Mutating an antibody Fv against a bacterial VOC domain protein

The target is a bacterial VOC domain-containing protein, possibly just one domain of it, with this sequence: MTTANGVTLDFATVDIDIPVQHYAFLVSEDEFDAILARLVEGGIPVQADPQGRHPGRINRNDGGRGVYFSDPSGHGMEAFTRPYGSDPSSPLNGVTQDVPGAR

The site consists mostly of loops, with a few residues from strands. The binder is an antibody Fv with a heavy chain (HC) and a light chain (LC), and it starts as: VH: EVQLVESGGGLVQPGRSLRLSCAASGFTFSEYLMHWVRQVPGKGLEWVSGINVNGSMIGYVKSVKGRFTISRDNAKNSLYLQMNSLRAEDTALYYCVKDDYDDDTGIQNFSWGQGTLVTVSS VL: DIQMTQSPSTLSASVGDRVTITCRASQSVYTYLAWYQQKPGKAPKFLIYKASNLSRGTPSRFSGSGDGTEFSLTISSLQPDDFATYYCLESKFIVFTFGQGTKVEIK

Co-folded model of the target and the binder:
């Protein structure tokens, strides 16, 4: 299946492997950039982890990027660029990064 | 040294309300995610609710959602749990819990208070 | 909310026995699974993070394994200090979920 080219969050799904309460999407770096831009433009809060320990930030887990947010219905959403556990020795594990303009 | 002191527990009838408080000291309260965890004496642990540093993210276990409200006052170093419509199954020792998650290692540790007992009985 | 099912609920064993406790999640929690030990009247003690990594101070006889929905904690040779109740905890989602606990008792 051709991946929906990205992403507006209510429009693109590249992988859904969890129940309705939480959707997790493995995306390309370009798709991730598009998702972030839409979240910022829409004023949608972003988090680096599901518990929001670092509001307005993304994570760098496994040397990639990851973001948590809510869809318009209140479902938990996650996009990330590297599979979970794919680089457990990355020096970027545990690092978070500001998203300019995010809430 | 981290100190978490719970108060507000007691004996109440079903359908009534209680408000738990937790006074925190020995750390910068506003920088940490906080939780309520309960345990029926002699039974297992149950996570009840959690709140992030600015209150923008709040979670509840399904059995209390809509009845309990977690809140924090960072100026007073205090965590609260408003418990409405109490039921017998809410009877437990309620712990105030500091989230000691370490971003660098991924270690999920906690600092625990002594607990305050809530008994819901006719 | 995720269901976390531990088995067994109670386990009787002797010093020196190999003990295995399992924890099953109703949906994938990836490796966001930790193990804790609790003795009566005490706060839970942290043992294992990310399913398989021993915390500093956890004896090497403890090991964890698993990923996704199935996890285990193994004590290779049970010691007197290991008689306690053990909990798994998932922390992948907004709601944290403990398993119901496994009490390890002396036989």
């Amino acid at each position: 299946m051709t991946t929906a080219n990205g992403v507006t969050l209510d429009f693109a799904t590249v992988d859904i492997d969890i129940p309705v309460q939480h959707y997790a999407f493995l995306v390309s770096e370009d798709e991730f950039d598009a998702i972030l831009a839409r979240l910022v433009e829409g004023g949608i809060p972003v988090q680096a982890d599901p518990q929001g320990r670092h509001p307005g930030r993304i994570n760098r887990n496994d040397g990639g990027r990851g973001v948590y947010f809510s869809d318009p219905s209140g479902h938990g959403m996650e996009a990330f660029t590297r599979p979970y556990g794919s680089d457990p020795s990355s020096p970027l594990n545990g690092v978070t990064q500001d998203v300019p303009g995010a809430r | 040294e981290v100190q978490l002191v719970e108060s507000g527990g007691g004996l109440v009838q079903p359908g009534r309300s209680l408000r738990l408080s937790c006074a925190a000291s020995g750390f910068t309260f506003s920088e940490y995610l906080m939780h309520w965890v309960r345990q029926v004496p002699g039974k297992g642990l149950e996570w009840v609710s959690g709140i992030n540093v600015n209150g923008s993210m709040i979670g509840y276990v399904k059995s209390v959602k809509g009845r309990f409200t977690i809140s924090r006052d960072n100026a007073k170093n205090s965590l609260y749990l408003q418990m409405n419509s109490l039921r017998a199954e809410d009877t437990a020792l309620y712990y105030c819990v500091k989230d000691d998650y370490d971003d660098d290692t991924g270690i999920q540790n906690f600092s625990w208070g002594q607990g305050t007992l809530v008994t819901v009985s006719s | 909310d995720i269901q976390m099912t531990q088995s067994p609920s109670t386990l009787s064993a002797s010093v020196g026995d190999r003990v295995t406790i399992t924890c099953r999640a109703s949906q994938s929690v990836y490796t966001y699974l930790a193990w804790y030990q609790q003795k009566p009247g005490k706060a839970p003690k942290f043992l294992i993070y990310k399913a398989s990594n021993l915390s500093r101070g956890t004896p090497s006889r403890f090991s964890g394994s698993g990923d996704g929905t199935e996890f285990s904690l193994t004590i290779s040779s049970l010691q007197p200090d290991d008689f306690a109740t053990y909990y798994c905890l998932e922390s992948k989602f907004i709601v944290f979920t403990f398993g119901q606990g496994t009490k390890v008792e002396i036989k």

Numbering is sequential along each chain. Binder residues are marked HC or LC, and all others belong to the target. The structures are predictions, and every outcome is computed from them rather than measured. Each round mutates the template, meaning the best design so far.

The first round combines HC D99H and HC Y101R in CDR-H3. HC Asp99 forms a salt bridge with the target's Arg53, and HC Tyr101 lies against the same arginine. Does the pair help or hurt? It is predicted to hurt badly, and the template stays. No reliable binding pose emerges. Removing an acid and adding a positive charge beside Arg53 plausibly trades attraction for repulsion, though the two effects cannot be separated.

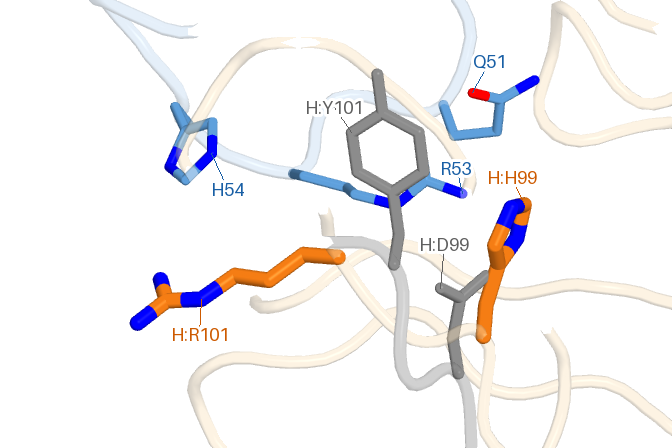
HC D99H and HC Y101R are overlaid on the template's pose near Gln51, Arg53 and His54, with old side chains gray, new ones orange and target residues blue. The close-ups each come from a single predicted structure, whose polar contacts are dashed; some don't hold up in repeat predictions, and the text doesn't count them.

HC D104S replaces a CDR-H3 aspartate that only grazes Gly94. If this variant were made, would it lose grip on the target? No, its predicted grip stays about the same, and the template is unchanged. The serine makes no lasting contact, which suggests that this position contributes little.

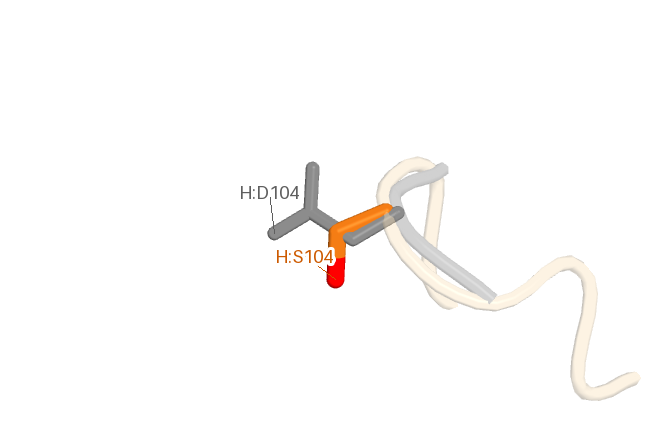
HC D104S is shown in the variant's pose, with no target residue near enough to draw.

HC L33V and LC Y30S come together. HC Leu33, in CDR-H1, rests against Gln51 and Arg53, while LC Tyr30, in CDR-L1, rests against Tyr84. After these mutations, how well does the Fv bind? Probably far less well, according to the prediction, so both are dropped. The variant cannot be placed on the target with confidence. Both side chains shrink, and either might leave a gap in the packing.

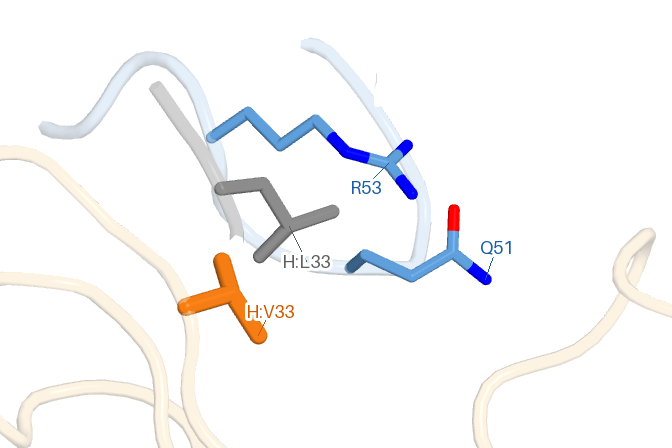
HC L33V is shown beside Gln51 and Arg53.

The next round pairs HC N52Y with LC K92V. In CDR-H2, HC Asn52 sits against Gly52 and hydrogen-bonds to its backbone. In CDR-L3, LC Lys92 forms a salt bridge with Glu78 and hydrogen bonds with Tyr68 and Tyr84, also leaning on the latter. Will the target be bound less tightly? Yes, much less tightly in the model, and the template stands. No dependable pose is found. Tyrosine may be too bulky so near the target's backbone, and valine cannot supply the lysine's polar contacts.

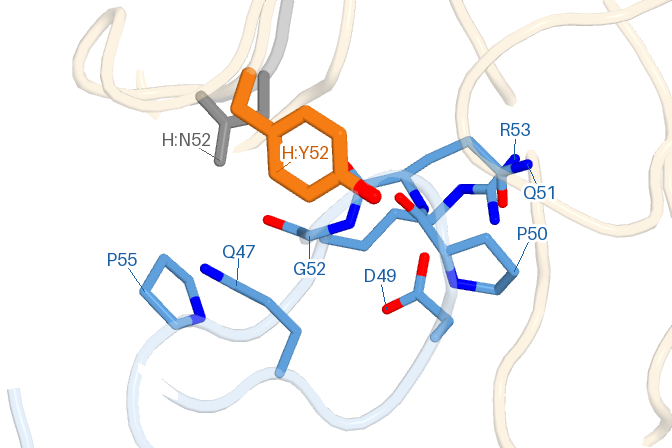
HC N52Y is overlaid on the template's pose near Gln47, Gln51, Gly52 and Arg53.

HC L33I and HC Y101R change two residues that touch Arg53, with the leucine also meeting Gln51. Do they help or hurt? The computed result is much worse, so neither is kept. There is no trustworthy pose to inspect. Isoleucine branches closer to the backbone than leucine and may fit poorly, but repulsion between the new arginine and Arg53 could also explain the loss.

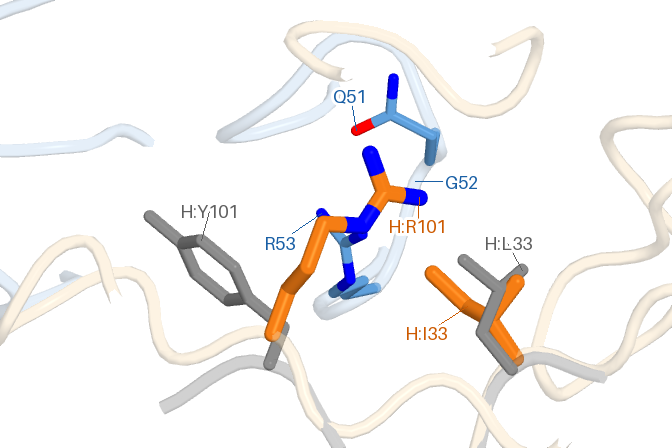
HC L33I and HC Y101R are overlaid on the template's pose beside Gln51, Gly52 and Arg53.

HC N52P, made alone, replaces the asparagine that hydrogen-bonds to the backbone of Gly52. Would this variant lose grip? Yes, its grip is expected to loosen, and it is set aside. The proline only brushes Gln51, and the pose shifts. HC Met57 moves from Gln47 to Pro50 and Gly76, and HC Tyr101 gains a hydrogen bond to His54, while HC Val53 leaves Pro55 and LC Ser91 loses its backbone hydrogen bond to Gln51. The asparagine's hydrogen bond, which a proline side chain cannot make, probably helps align the Fv on this loop.

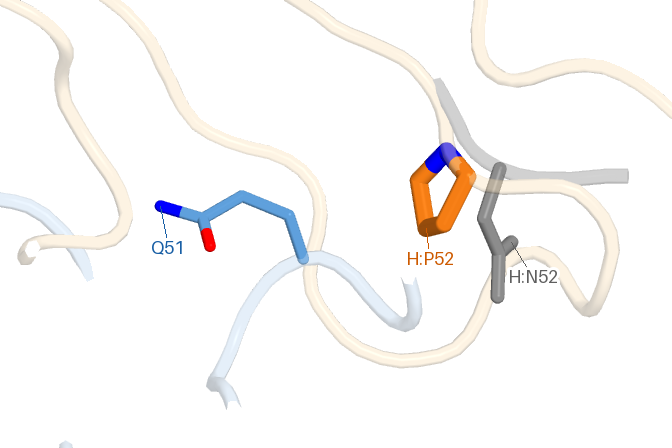
HC N52P is shown in the variant's pose beside Gln51.

HC L33W is tried with LC S91Q. The leucine contacts Gln51 and Arg53, and the CDR-L3 serine uses its backbone to hydrogen-bond to Gln51. How well does the Fv bind afterward? It is predicted to bind far less well, so the template remains. No convincing pose results. Both replacements are larger and may crowd Gln51, although either one could be responsible.

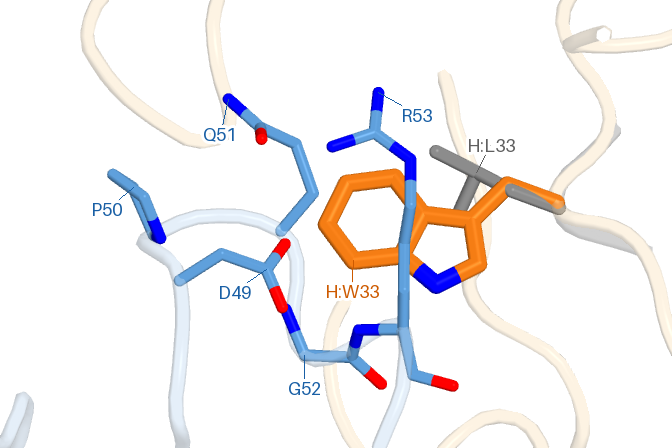
HC L33W is overlaid on the template's pose against the target stretch from Asp49 to Arg53.

LC Y30L and LC I94V alter the tyrosine lying against Tyr84 and a CDR-L3 isoleucine that skims Pro50 and Gln51. Will the target be bound less tightly? Yes, the modelled binding is far weaker, and both are discarded. The placement of the variant is uncertain. Loss of aromatic packing on Tyr84 would fit both this round and the one containing LC Y30S, but neither tests that position alone.

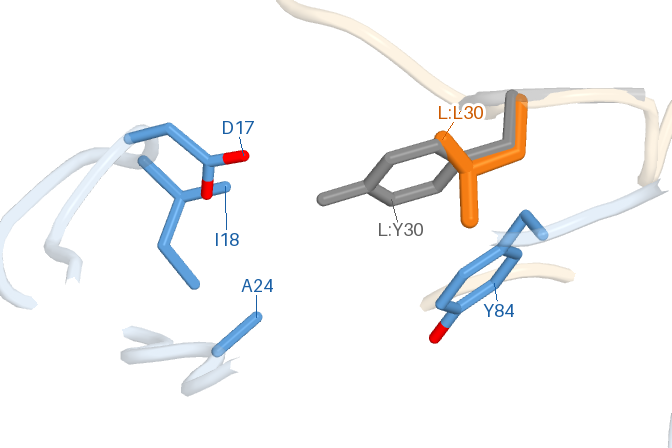
LC Y30L is overlaid on the template's pose near Asp17, Ile18, Ala24 and Tyr84.

HC M57L is combined with LC F93M. HC Met57, in CDR-H2, touches Gln47. LC Phe93, in CDR-L3, lies against His22 and hydrogen-bonds to Gln51 through its backbone. Does the pair help or hurt? It helps predicted binding, and this variant becomes the template. HC Leu57 reaches both Gln47 and Gln51, while LC Met93 keeps His22 and adds Pro50, though the backbone hydrogen bond is gone. These differently shaped nonpolar side chains may follow the surface more closely, but the credit cannot be divided between them.

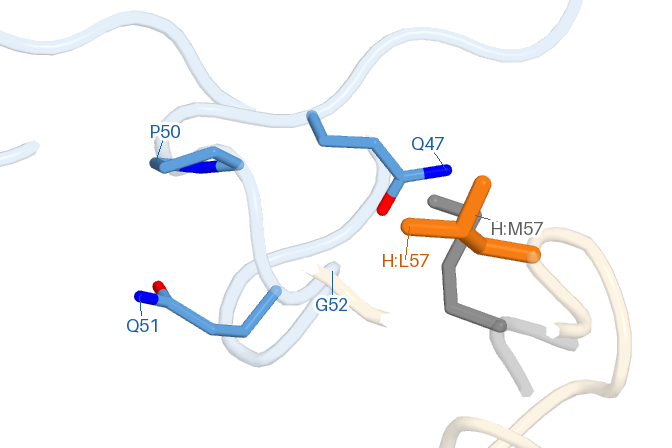
HC M57L is shown with Gln47, Pro50, Gln51 and Gly52.

HC L33N and HC N52D follow. In this template, the leucine rests on Arg53, and the asparagine hydrogen-bonds to Gln47 as well as to the Gly52 backbone. If the variant were made, would it lose grip? Yes, its computed grip loosens sharply, and it is not adopted. The model settles on no clear pose. One mutation removes nonpolar surface beside Arg53, and the other swaps a hydrogen-bond donor for a charge that is costly to bury. Either could account for the loss.

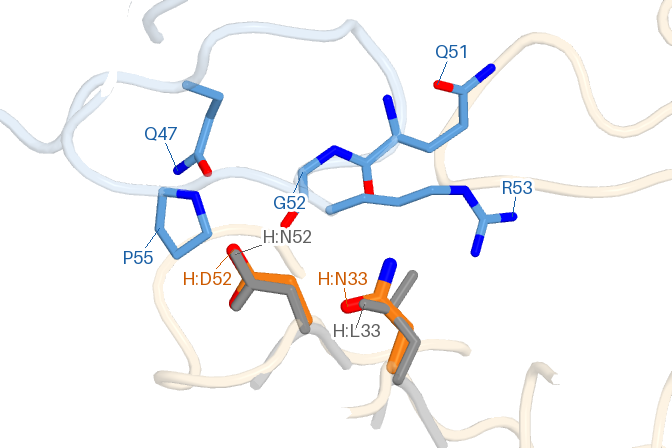
HC L33N and HC N52D are overlaid on the template's pose near Gln47, Gly52 and Arg53.

HC S56L arrives with LC K92F. HC Ser56, in CDR-H2, touches Pro45 and hydrogen-bonds to Gln47. LC Lys92 now holds the target only through a backbone hydrogen bond to Gln51. After these mutations, how well does the Fv bind? Probably better, by the prediction, and both join the template. HC Leu56 lies against Pro45 and Arg103, and LC Phe92 keeps the backbone bond while adding His22 and Pro50. LC Met93 gains Gly76, although HC Asn52 loses its bond to Gln47 and HC Leu57 eases away from Gln47 and Gln51. Proline and histidine rings make good partners for nonpolar side chains, so the added packing plausibly outweighs those losses.

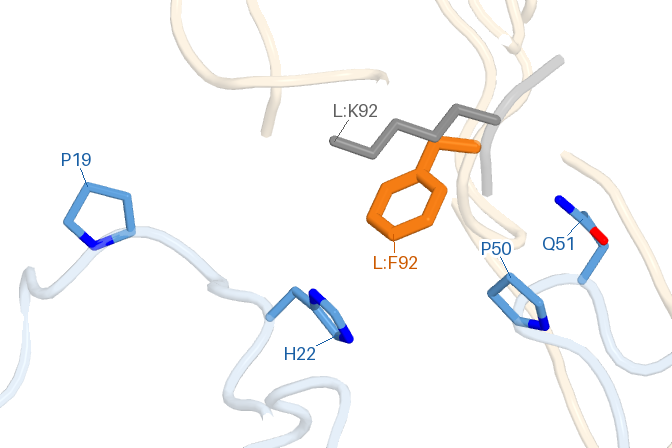
LC K92F is shown with Pro19, His22, Pro50 and Gln51.

HC Y101E and LC F92K replace the tyrosine on Arg53 and the phenylalanine on His22 and Pro50. Will the target be bound less tightly? Yes, it is expected to be bound far less tightly, so the template keeps both rings. HC Glu101 hardly reaches Arg53, and LC Lys92 retains only the backbone bond to Gln51. Lost ring packing at either position is the likely cause. Notably, the glutamate forms no salt bridge despite its complementary charge.

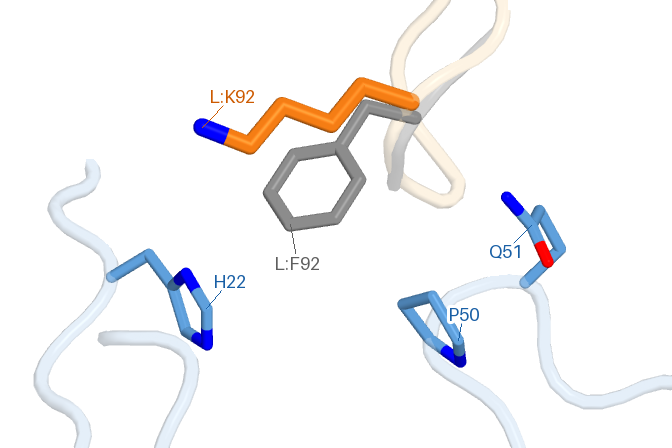
LC F92K is shown with His22, Pro50 and Gln51.

LC Y32S changes a CDR-L1 tyrosine in faint contact with Pro50 and Gln51. Does it help or hurt? Neither, in the prediction, and the template stays. The serine has no stable contact, while elsewhere HC Leu57 regains Gln51 and LC Met93 loses Gly76. This ring appears to be too peripheral to matter much.

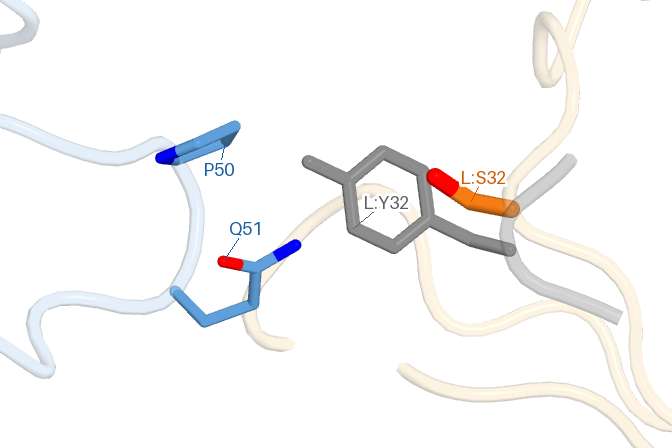
LC Y32S is shown near Pro50 and Gln51.

HC L57Q replaces a leucine that now only skims Gln47, Pro50, Gln51, Gly52 and Ser70. Would this variant lose grip? Yes, its modelled grip loosens greatly, and the leucine is retained. HC Gln57 rests on Gln47, HC Asp103 gains packing against His54, and LC Met93 loses Gly76. These small changes do not explain so large a drop. Perhaps the position is partly enclosed and suits nonpolar leucine or methionine better than an amide that must shed water.

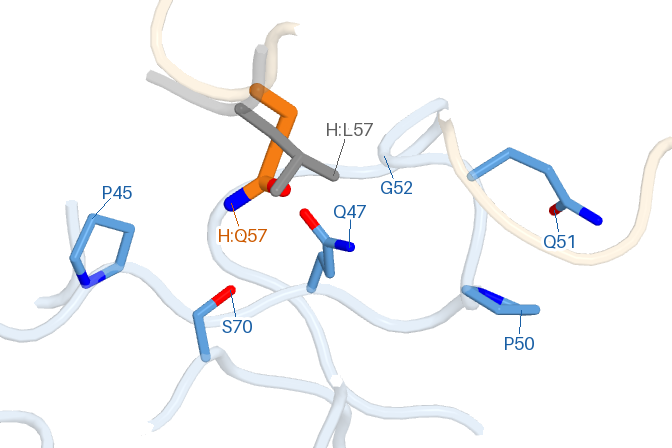
HC L57Q is shown among Pro45, Gln47, Pro50, Gln51, Gly52 and Ser70.

HC L33G removes the side chain that lies against Gln51 and Arg53. How well does the Fv bind then? Far less well, the computation suggests, and the mutation is dropped. The glycine scarcely meets Gln51, and the pose shifts. HC Asn52 leaves Gly52 for Gln51 and the backbone of Pro50, while HC Val53 trades Pro55 for a backbone hydrogen bond with Gln51. Because this mutation is made alone, it points to the leucine itself, whose bulk probably keeps the target loop seated.

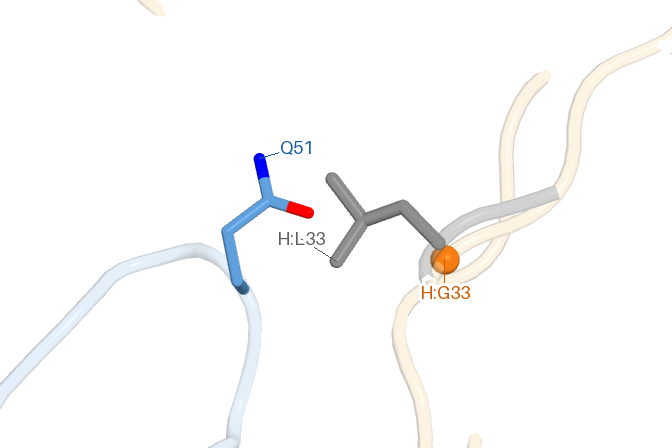
HC L33G is shown in the variant's pose beside Gln51.

HC V53P changes a CDR-H2 valine that sits against Pro55. Will the target be bound less tightly? No, it is predicted to be bound more tightly, and the proline enters the template. HC Pro53 contacts both Arg53 and Pro55. Elsewhere, HC Asp103 gains packing against His54, and LC Phe92 loses Pro50. The compact ring probably fits this stretch of the target well, and it may also steady CDR-H2 by restricting its backbone.

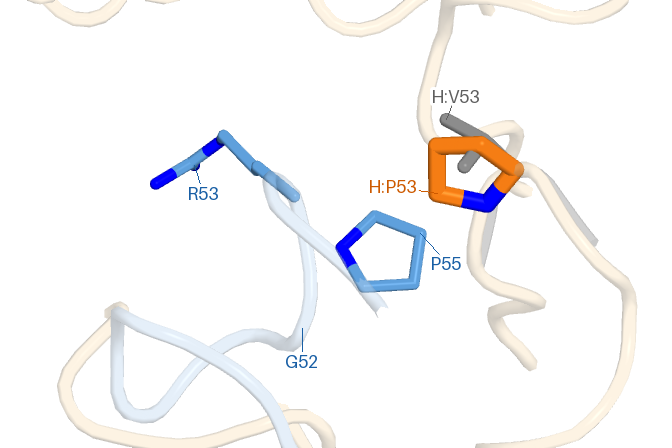
HC V53P is shown with Gly52, Arg53 and Pro55.

LC Y32D puts an acid in place of the tyrosine that lightly touches Pro50 and Gln51. Does it help or hurt? Neither, as predicted binding is about the same, and the template is kept. The aspartate finds no steady partner. Together with LC Y32S, this suggests that the target asks little of this position.

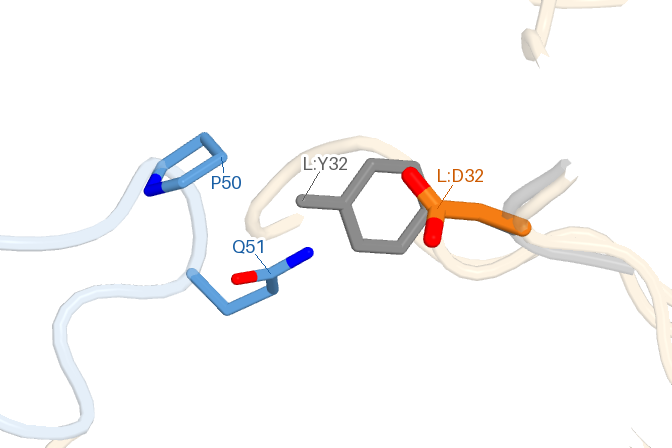
LC Y32D is shown near Pro50 and Gln51.

The best design overall carries HC V53P, HC S56L, HC M57L, LC K92F and LC F93M. It is predicted to bind far better than the starting Fv, and its interface is modelled with confidence. Its sequence is: VH: EVQLVESGGGLVQPGRSLRLSCAASGFTFSEYLMHWVRQVPGKGLEWVSGINPNGLLIGYVKSVKGRFTISRDNAKNSLYLQMNSLRAEDTALYYCVKDDYDDDTGIQNFSWGQGTLVTVSS VL: DIQMTQSPSTLSASVGDRVTITCRASQSVYTYLAWYQQKPGKAPKFLIYKASNLSRGTPSRFSGSGDGTEFSLTISSLQPDDFATYYCLESFMIVFTFGQGTKVEIK

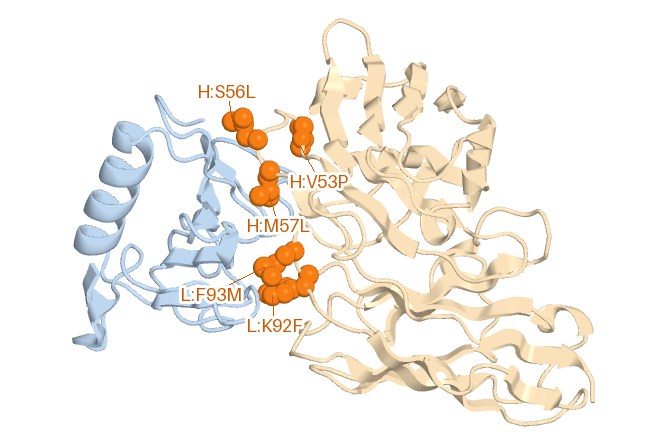
The whole final complex is shown with the target pale blue, the binder pale orange and the mutated side chains as orange spheres.

The predictions favor a binder that holds the target loop from Pro50 to Pro55, especially Gln51 and Arg53. Around Arg53, they favor an acid at HC Asp99, an aromatic ring at HC Tyr101, a hydrogen-bonding partner at HC Gln108 and nonpolar bulk at HC Leu33, though only the leucine is tested alone. The small amide of HC Asn52 bonds to the Gly52 backbone, HC Asp103 engages His54, and HC Pro53 and HC Asn54 cover Pro55. Gln51 is held by LC Phe96 and the backbones of LC Ser91 and LC Phe92.

Around that core, predicted gains come with nonpolar side chains: HC Pro53 on its own, and HC Leu56, HC Leu57, LC Phe92 and LC Met93 as members of pairs, with the two LC residues lying on His22. LC Tyr32 and HC Asp104 tolerate the replacements tried. The predictions argue against removing the side chain of HC Leu33, putting proline in place of HC Asn52, or making HC Leu57 polar, however light its contacts look. With less certainty, since the evidence comes from paired mutations, they also disfavor adding positive charge beside Arg53, crowding Gln51, or trading the contacting aromatic rings for smaller or charged side chains.